# Reading a nanobody interface on a STAS-like domain-containing protein

The target is a STAS-like domain-containing protein from Gammaproteobacteria, numbered from 1 along the chain shown: MNTIKVFELSGKNAVSIQGGRKLHEKIKDDLLAGRSVELDFEGVKIFASPFFNSSIGVFIKDIPIQTLMQRLEVKNLEQNGKELLNHVIDNAIRYYKSEGSIKNAFDEDPSEH

The starting binder is a nanobody, also numbered straight along its chain: QVQLQESGGGLVQPGGSLRLSCAASGTKDSFKFFGWYRQAPGKERELVASIFIRDLEFYAESVEGRFTISRDNVKNTLYLQMNSLKPEDTAMYYCRDFFWSSWGQGTQVTVSS

The two are predicted to dock like this:
């Protein structure tokens, strides 16, 4: 399993699209080849959606979420980072699952409980 | 520090049912992405069901239609309802949040004729 120290890529602030793309490029070949990757967020303190969207969320276009959950592990991510990543993944699932159908944004009324 | 405790396994006849539980102690916000995994002797661990923020569910093809994942966010507990059990479902079953890199002891499910 390959462990990526995210701090070495982004420093304290995991916030930018460019930083997220660097991380994405570092891990995509391993994940696509069926290898596991661990992301170590030790020392990373500030998070923003552009970073997570461009590093992890974009995988959902090309990799089933179940496969991503099996191959990608995350450690030392602080609670606010976990919450943000949860929302990024949820939004990406919704976006890419709806790509084959045209959905109006106003049809987001929660019909499930 | 958060601990996940699997329970509910046992010996059951083919065609029978079991309900597995996964109780977590700690912050509820870190448990929005859950999966149930299983590992049979001599096989790699596989993800069989997962659940996300809006209770979006995913299943491995081998269990679809027979297994149901659910959660109770008040009790901070994840469930796996297993119906129409087959001998090939025999395995050690684990629950895991996407953000943990370690595994618990699991709960054994044995389906024997």
């Amino acid at each position: 399993m390959n462990t990526i120290k995210v701090f070495e890529l982004s420093g304290k602030n995991a916030v930018s699209i460019q930083g997220g793309r660097k991380l994405h490029e570092k891990i995509k070949d391993d994940l696509l080849a069926g290898r596991s990757v661990e992301l170590d967020f030790e020392g990373v303190k500030i998070f923003a959606s552009p970073f997570f969207n461009s590093s992890i969320g974009v995988f959902i276009k090309d990799i089933p979420i179940q496969t991503l959950m099996q191959r990608l592990e995350v450690k030392n991510l602080e609670q606010n980072g976990k919450e943000l990543l949860n929302h990024v993944i949820d939004n990406a699932i919704r976006y890419y699952k709806s790509e084959g159908s045209i959905k109006n944004a106003f049809d987001e009324d929660p019909s499930e409980h | 520090q958060v601990q996940l405790q699997e329970s509910g396994g046992g010996l059951v006849q083919p065609g029978g049912s079991l309900r597995l539980s996964c109780a977590a102690s700690g912050t509820k916000d870190s448990f929005k992405f859950f999966g149930w995994y299983r590992q049979a002797p001599g096989k790699e661990r596989e993800l069989v069901a997962s659940i996300f923020i809006r209770d979006l569910e995913f299943y491995a093809e081998s269990v679809e239609g027979r297994f149901t994942i659910s959660r109770d966010n008040v009790k901070n507990t994840l469930y796996l309802q297993m119906n129409s059990l087959k001998p090939e479902d025999t395995a050690m079953y684990y629950c895991r949040d996407f953000f943990w890199s370690s595994w618990g002891q699991g709960t054994q499910v044995t389906v024997s004729s």

Every structure and every outcome below is computed by a structure prediction model, and none has been confirmed by experiment.

## CDR3 beside the target's strands

The first mutant carries three mutations. Binder Arg54, in CDR2, sits close to the target's Arg94, a like charge. Binder Phe99, in CDR3, lies against Val74 and Leu85 of the target, and binder Ser101, near the end of CDR3, just grazes Glu73 and Lys75. Describe the change in predicted affinity resulting from R54W, F99Y and S101D together.

Predicted affinity falls, and the starting design remains the working design. The model finds no reliable placement for the mutant, so its new contacts can't be read. One possible reason is that Tyr99 brings a polar hydroxyl to a largely nonpolar spot, but the three mutations can't be separated here.

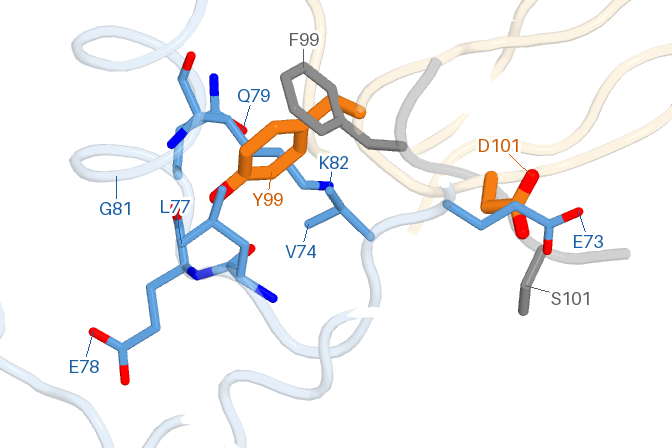
F99Y and S101D, with the variant laid onto the earlier design's pose: old side chains gray, new ones orange, and target residues including Glu73, Val74 and Lys82 blue. Dashes in these pictures mark polar contacts in a single prediction; the text follows the consensus of the predictions, so the two can differ.

Binder Arg96, at the start of CDR3, forms a salt bridge with the target's Glu73. If the binder carried R96L, would its binding to the target get stronger?

No, it is predicted to weaken instead, and the working design keeps Arg96. No dependable pose emerges for the mutant. The likely reason is charge: leucine has none, so it can't answer Glu73 as arginine does.

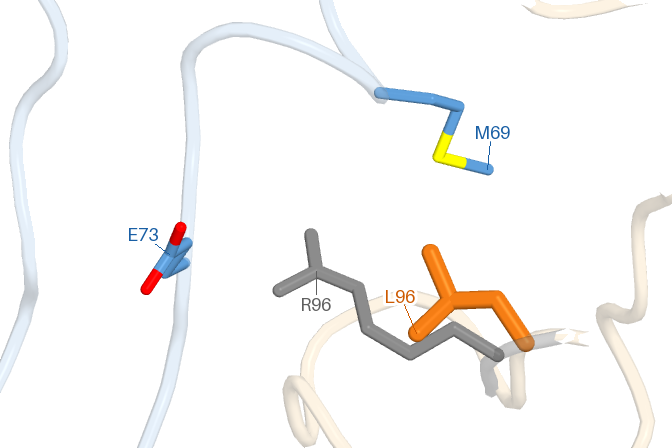
R96L, drawn with target residues Met69 and Glu73.

## The outer parts of CDR1 and CDR2

Binder Ser30, in CDR1, makes only a glancing contact with the target's Gln79. Hypothetically, would S30N make this binder worse at binding the target or better?

Neither better nor worse, by prediction, so the working design is unchanged. Asn30 brushes Gln79 just as lightly as serine did. Both side chains are polar and uncharged, and with so little contact at stake, the swap probably has little to act on.

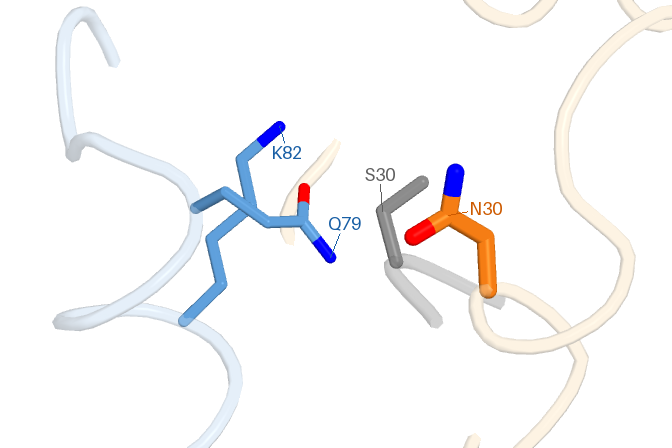
S30N, drawn with target residues Gln79 and Lys82.

Binder Asp55, in CDR2, has no lasting contact with the target. What happens to binding in the D55L variant?

It likely goes down, according to the model, and Asp55 stays. The mutant has no trustworthy pose, and the old residue had no contact to lose, so the contacts don't explain this result. It is a reminder that a residue can matter to a prediction without touching the target.

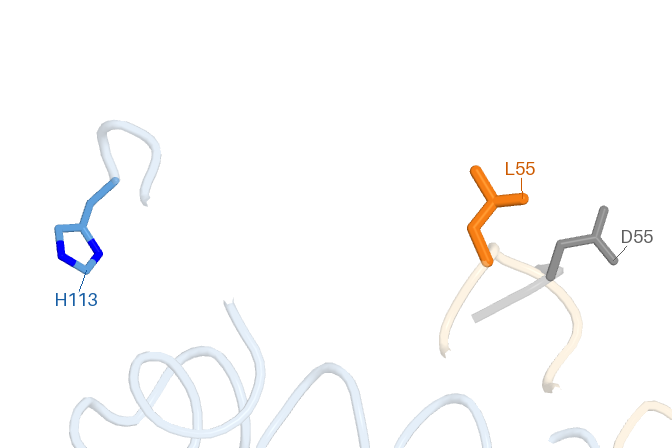
D55L, drawn with target residue His113.

## The CDR3 aromatic on the target's helices

Binder Phe98, in the middle of CDR3, rests against Met69 and Ile89, both in target helices. Before I put F98W on the order sheet, tell me: does it hurt binding to the target?

No, it is predicted to help, and W98 enters the working design. Trp98 still covers Met69 and Ile89, and now also reaches the target's Ile65, Leu68 and Leu72. Its side chain hydrogen-bonds to the backbone of Leu72, and binder Lys32 comes to rest against Asn86. The likely gain is from size: tryptophan offers more aromatic surface to a nonpolar patch, plus a ring nitrogen that can hydrogen-bond.

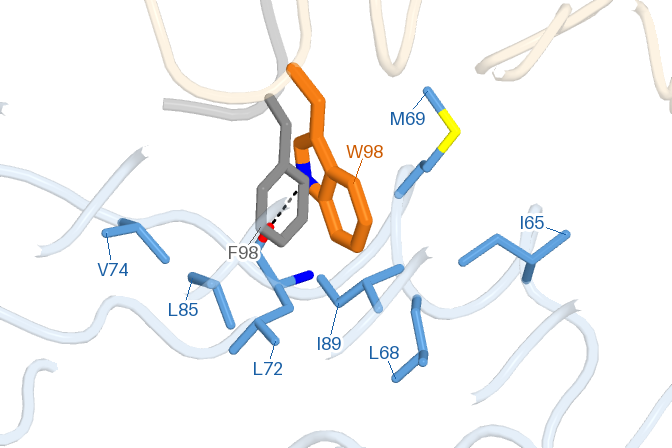
F98W, drawn with target residues including Ile65, Met69, Leu72 and Ile89.

Binder Tyr59, in CDR2, only skims the target's Gln66. Describe the change in predicted affinity resulting from Y59L.

Predicted affinity falls, and the working design keeps Tyr59. Leu59 has no steady contact with the target. Two contacts elsewhere also disappear: binder Lys32 against Asn86, and binder Phe99 against Ile89. Leucine lacks the polar hydroxyl that tyrosine can offer near Gln66, but the lost contact was slight, so this is at best part of the reason.

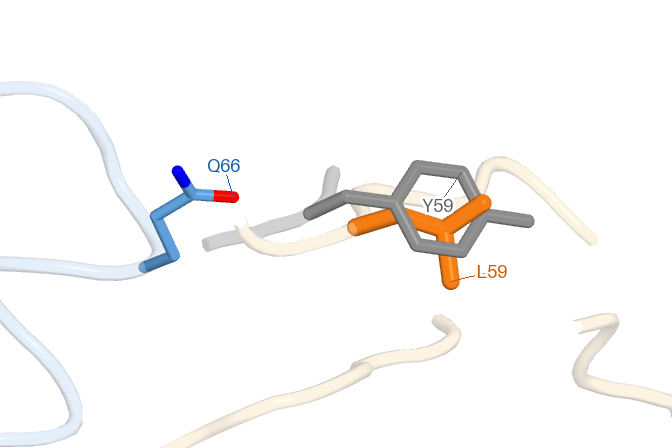
Y59L, drawn with target residue Gln66.

The next mutant changes three binder residues. Asp29, in CDR1, has no steady target contact in the working design. Gly35, at the end of CDR1, just reaches Met69. Trp98 has the broad contacts described above, including its hydrogen bond to Leu72. If the binder carried D29V, G35W and W98I, would its binding to the target get stronger?

No, the model expects it to become far weaker, and none of the three is kept. The mutant yields no pose worth reading. Isoleucine is smaller than tryptophan and not aromatic, which could cost much of the contact at 98, while tryptophan in place of glycine adds a great deal of bulk. The trial can't say which change does the damage.

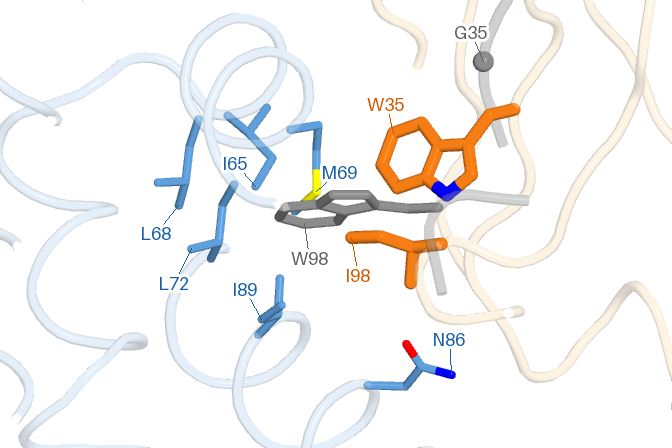
W98I and G35W, drawn with target residues including Ile65, Met69, Leu72 and Asn86.

## From CDR1 across to CDR3

Binder Phe34, in CDR1, has only a faint contact with the target's Met69. Hypothetically, would F34P make this binder worse at binding the target or better?

Worse, the model predicts, and Phe34 stays in the working design. No reliable pose is available, and the old contact was too slight to account for the drop. Proline's ring restricts the backbone, which may not suit this loop, though nothing in the contacts proves it.

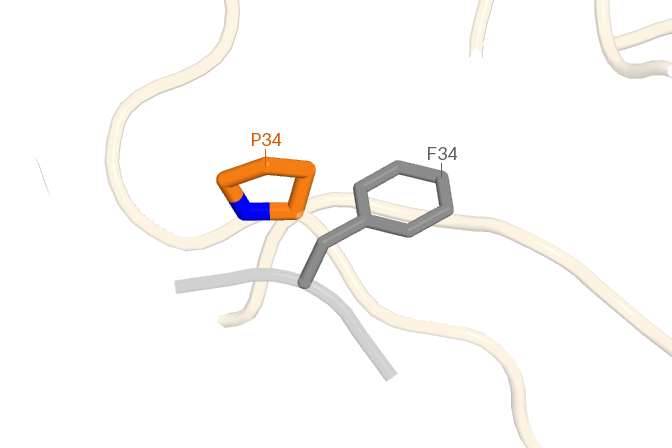
F34P, with no target residue close enough to be drawn.

Now two CDR3 tryptophans change at once. Trp98 holds its wide nonpolar patch on the target, and Trp100 lies against the target's Lys82. What happens to binding in the W98Q, W100S variant?

It likely stays put, by the model's estimate, and the working design keeps both tryptophans. The binder shifts in its pose. Gln98 now rests against Leu85 and hydrogen-bonds to Asn86, while Ser100 only grazes Val74. Binder Arg96 gives up its salt bridge with Glu73 for hydrogen bonds to the backbones of Met69 and Leu72, and Phe99 reaches Leu68. New polar contacts may make up for the lost aromatic surface, but only in this rearranged pose.

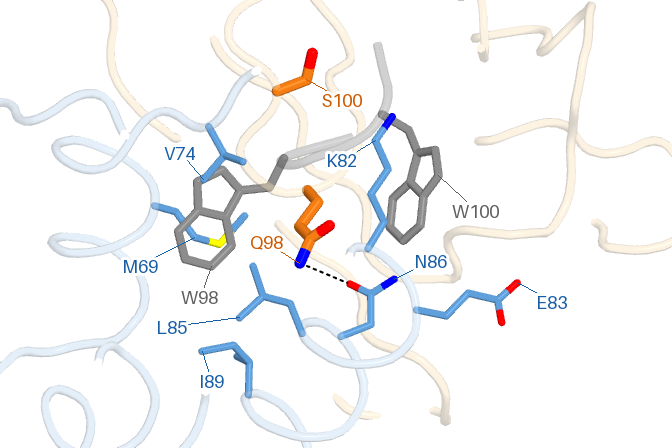
W98Q and W100S, drawn with target residues including Lys82, Leu85, Asn86 and Ile89.

Three more binder residues change together. Phe34 barely meets Met69. Phe58, in CDR2, lies against the target's Ile65, Gln66 and Lys97, with a backbone hydrogen bond to Gln66. Arg96 holds its salt bridge with Glu73. Before I put F34L, F58T and R96N on the order sheet, tell me: does the set hurt binding to the target?

No, it is predicted to be essentially neutral, so the working design doesn't change. Leu34 and Asn96 have no steady target contact. Thr58 keeps Ile65 and hydrogen-bonds to Gln66, and binder Leu47 adds a backbone hydrogen bond to the same residue. Phe99 trades Ile89 for Lys82. Perhaps the new polar contacts at Gln66 offset the lost salt bridge, but the trial can't apportion the effects.

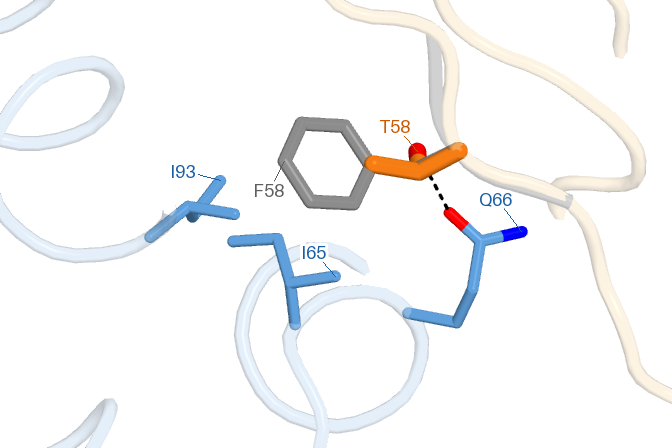
F58T, with the old binder laid onto the new pose and target residues Ile65, Gln66 and Ile93 drawn.

## CDR3 residues 96 to 99

In the working design, binder Phe99 touches the target's Val74, Leu85, Asn86 and Ile89. Describe the change in predicted affinity resulting from F99L.

Predicted affinity rises, and L99 joins the working design. Leu99 keeps Val74, Leu85 and Asn86 and lets go of Ile89, while binder Phe33 gains contact with Ile65 and Met69. Leucine is smaller but still nonpolar, so it probably suits Val74 and Leu85 while allowing Phe33 a better place.

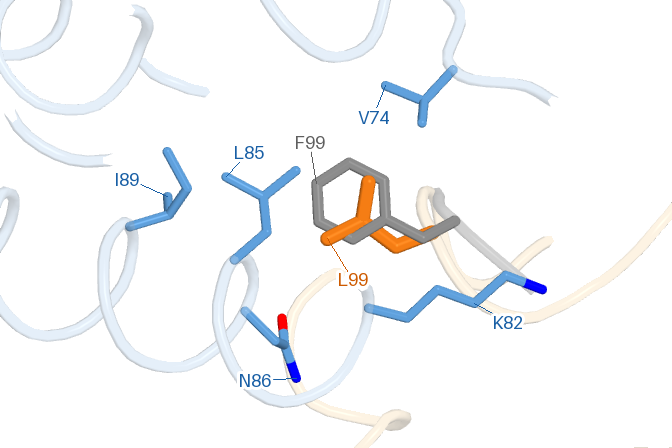
F99L, drawn with target residues including Val74, Leu85, Asn86 and Ile89.

The next mutant alters both Arg96, with its salt bridge to Glu73, and Trp98, with its nonpolar patch and its hydrogen bond to the backbone of Leu72. If the binder carried R96Q and W98Y, would its binding to the target get stronger?

No, it is predicted to be much weaker, and both old residues stay. There is no confident placement to examine. Glutamine is polar but uncharged, and tyrosine is aromatic but smaller than tryptophan, so each could plausibly cost something. Their shares can't be told apart.

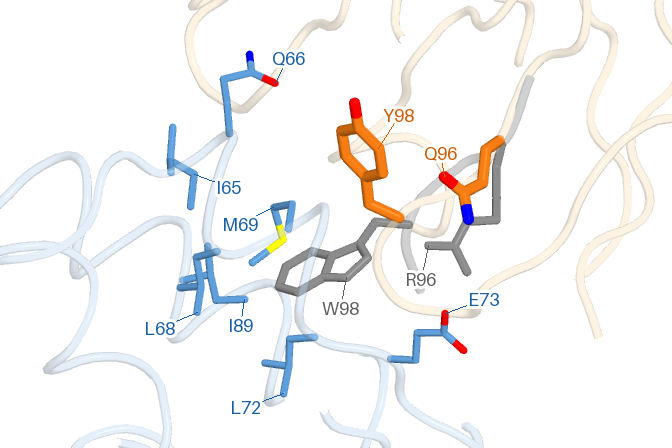
W98Y and R96Q, drawn with target residues including Ile65, Met69, Leu72 and Glu73.

Arg96 changes alone this time, from the same salt bridge with Glu73. Hypothetically, would R96Y make this binder worse at binding the target or better?

Worse, and by a large margin in the model's estimate; Arg96 stays. The mutant has no dependable pose. Tyrosine is large, but it carries no positive charge to pair with Glu73, which is the likeliest fault.

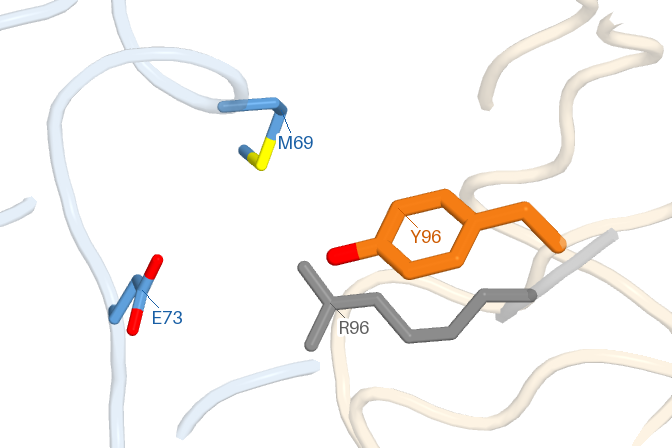
R96Y, drawn with target residues Met69 and Glu73.

Binder Leu99 now lies against Val74, Leu85 and Asn86 of the target. What happens to binding in the L99N variant?

It likely goes down, and the predicted loss is large, so the working design keeps Leu99. No clear pose results. Asparagine is polar, and it probably makes a poor partner for the nonpolar side chains of Val74 and Leu85.

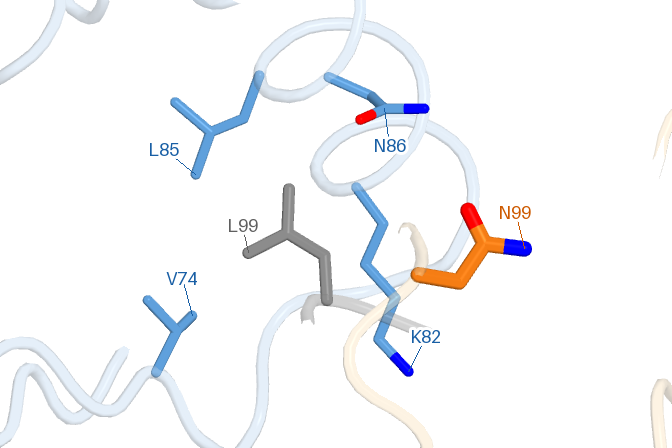
L99N, with the variant laid onto the earlier design's pose and target residues Val74, Lys82, Leu85 and Asn86 drawn.

## CDR1 and the edge of the target's helix

Binder Phe34 still makes only its faint contact with Met69. Before I put F34D on the order sheet, tell me: does it hurt binding to the target?

Yes, predicted binding suffers, and Phe34 remains. Asp34 touches Met69 as lightly as before, and binder Arg54 even gains a salt bridge with the target's Asp90. The contacts therefore don't account for the loss. A negative charge where a nonpolar ring used to be is a reasonable suspect.

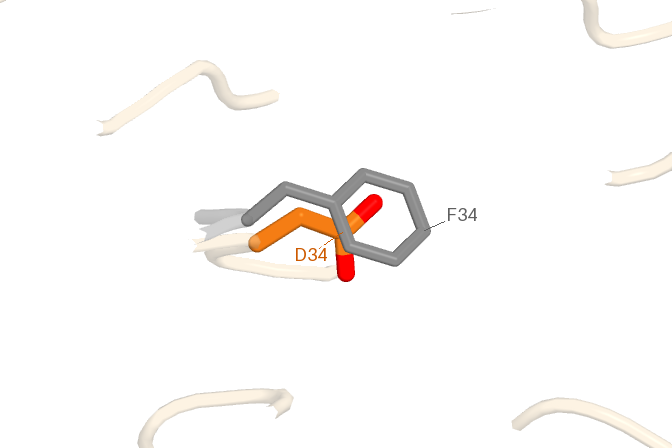
F34D, with no target residue close enough to be drawn.

Binder Lys32, in CDR1, forms a salt bridge with Asp90 on a target helix. Describe the change in predicted affinity resulting from K32Y.

Predicted affinity rises, and Y32 becomes part of the working design. Tyr32 lies against the target's Asn86, and binder Arg54 takes up a salt bridge with Asp90. The likely reading is that the acid keeps a positive partner while position 32 gains an aromatic surface.

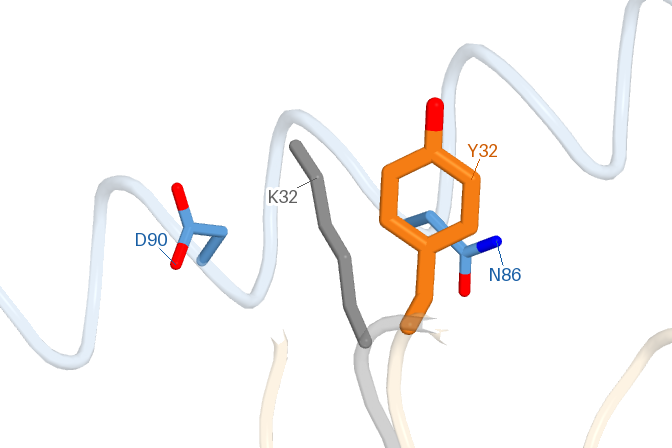
K32Y, drawn with target residues Asn86 and Asp90.

## CDR2 and the far end of CDR3

Three binder mutations come together again. Lys28, in CDR1, and Ser101, in CDR3, have no steady target contact in the working design, while Phe52, in CDR2, rests against Ile65 and Met69. If the binder carried K28T, F52N and S101E, would its binding to the target get stronger?

Yes, it is predicted to get stronger, and all three are carried forward. Thr28 and Asn52 make no steady contact, so Phe52's contacts are lost. Glu101 lies against the target's Lys75, and its side chain hydrogen-bonds to the backbone of Asn76. Elsewhere, binder Ser50 hydrogen-bonds to Gln66, and Trp98 exchanges Leu72 for Leu85 and a hydrogen bond to Asn86. Phe33 leaves Asn86. Glutamate's negative charge suits a lysine neighbor, which may contribute, though no single mutation has earned the credit.

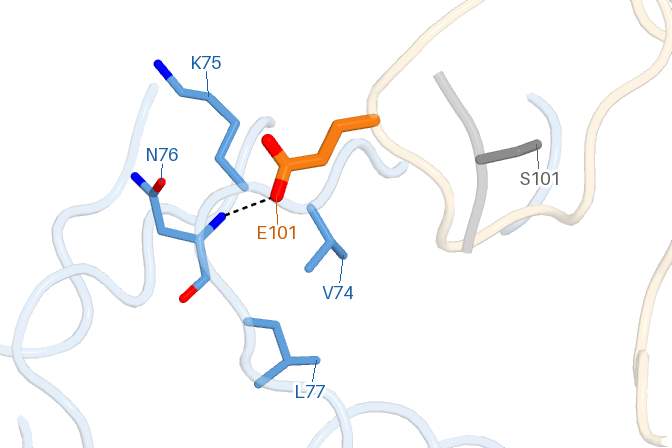
S101E, with the old binder laid onto the new pose and target residues Val74, Lys75, Asn76 and Leu77 drawn.

## Phe33, Phe34 and their CDR3 neighbors

In the working design, binder Phe31 has no steady target contact. Phe33 sits among Ile65, Met69, Ile89 and Ile93 of the target, and Glu101 holds Lys75 and Asn76. Hypothetically, would F31L, F33I and E101P together make this binder worse at binding the target or better?

Worse, with a large predicted drop, and none is kept. Leu31 still touches nothing steadily. Ile33 retains Met69 and Ile89 but loses Ile65 and Ile93, and Pro101 has no steady contact. Trp98 returns to Leu72, giving up Leu85 and Asn86, and Ser50 loses Gln66. Isoleucine's smaller side chain and proline's lack of charge both fit the loss, but the trio hides their separate weights.

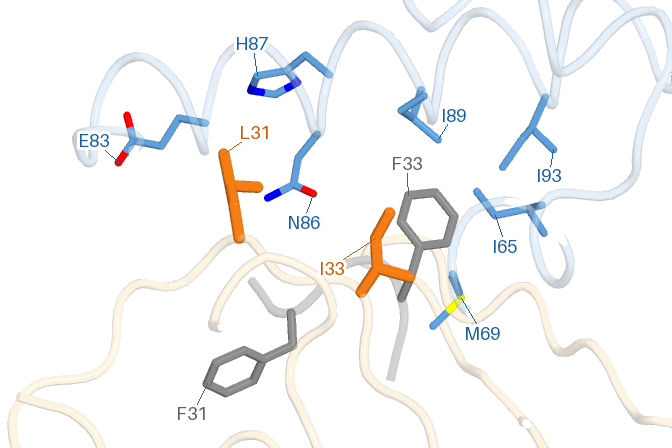
F33I and F31L, drawn with target residues including Ile65, Met69, Ile89 and Ile93.

Binder Phe34 still only grazes Met69, and Trp100, in CDR3, has no steady target contact in the present pose. What happens to binding in the F34L, W100M variant?

It likely goes up, the model suggests, and both mutations enter the working design. Yet the listed contacts hardly move: Leu34 meets Met69 as faintly as phenylalanine did, and Met100 has no steady contact. The gain is therefore unexplained by contacts. All that can be said is that both new side chains remain nonpolar.

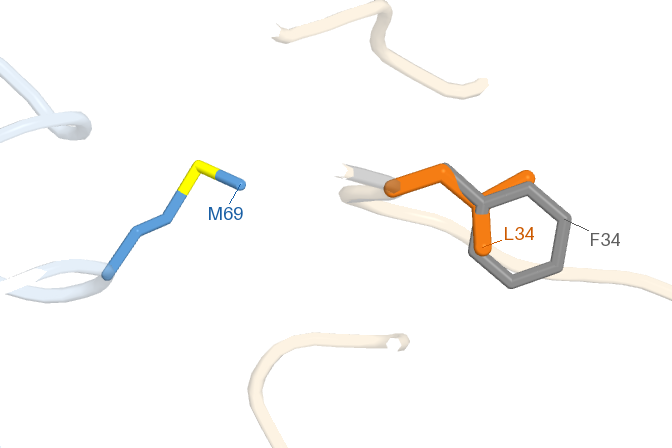
F34L, drawn with target residue Met69.

## The whole interface

The working design is now the best of all the designs by prediction, and far better than the start. It differs by K28T, K32Y, F34L, F52N, F98W, F99L, W100M and S101E: QVQLQESGGGLVQPGGSLRLSCAASGTTDSFYFLGWYRQAPGKERELVASINIRDLEFYAESVEGRFTISRDNVKNTLYLQMNSLKPEDTAMYYCRDWLMESWGQGTQVTVSS

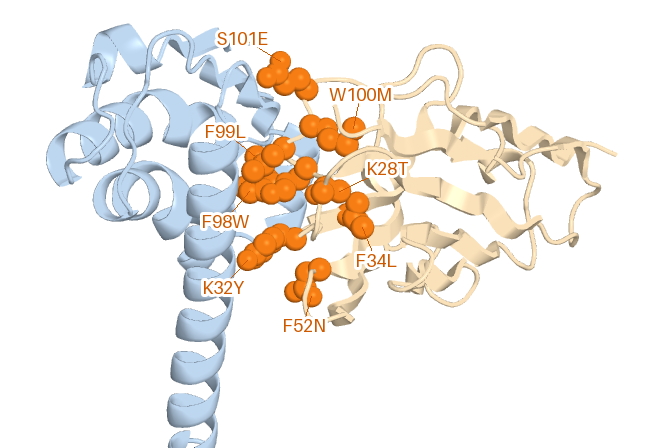
The whole final complex, target pale blue and binder pale orange, with the side chains that differ from the start as orange spheres.

## What this target wants from a binder

The predictions favor a nonpolar center with charged partners around it. At the center, position 98 favors a large aromatic: tryptophan beats phenylalanine in a direct comparison. Isoleucine and tyrosine appear there only in losing combinations, and glutamine holds level only alongside W100S in a shifted pose. Position 99 favors a nonpolar side chain of moderate size, with leucine ahead of phenylalanine and asparagine far behind. Phe33 covers the target's isoleucines and Met69, and its one replacement, isoleucine, comes in a losing trio.

Around this center, charge matters. Arg96 answers Glu73, and leucine or tyrosine alone costs predicted affinity; asparagine is tolerated in one combination, so the need isn't absolute. Arg54 pairs with Asp90 in the final model, which leaves position 32 free for tyrosine. Glu101 suits Lys75 and Asn76, though its benefit was never isolated.

Some positions punish change without much contact to explain it. Leucine loses at both 55 and 59, and proline or aspartate loses at 34, where leucine has been acceptable in company. Position 30 tolerates asparagine. The predictions therefore advise against polar side chains at 99, uncharged ones at 96 without compensation elsewhere, and the assumption that a residue far from the target is free to change.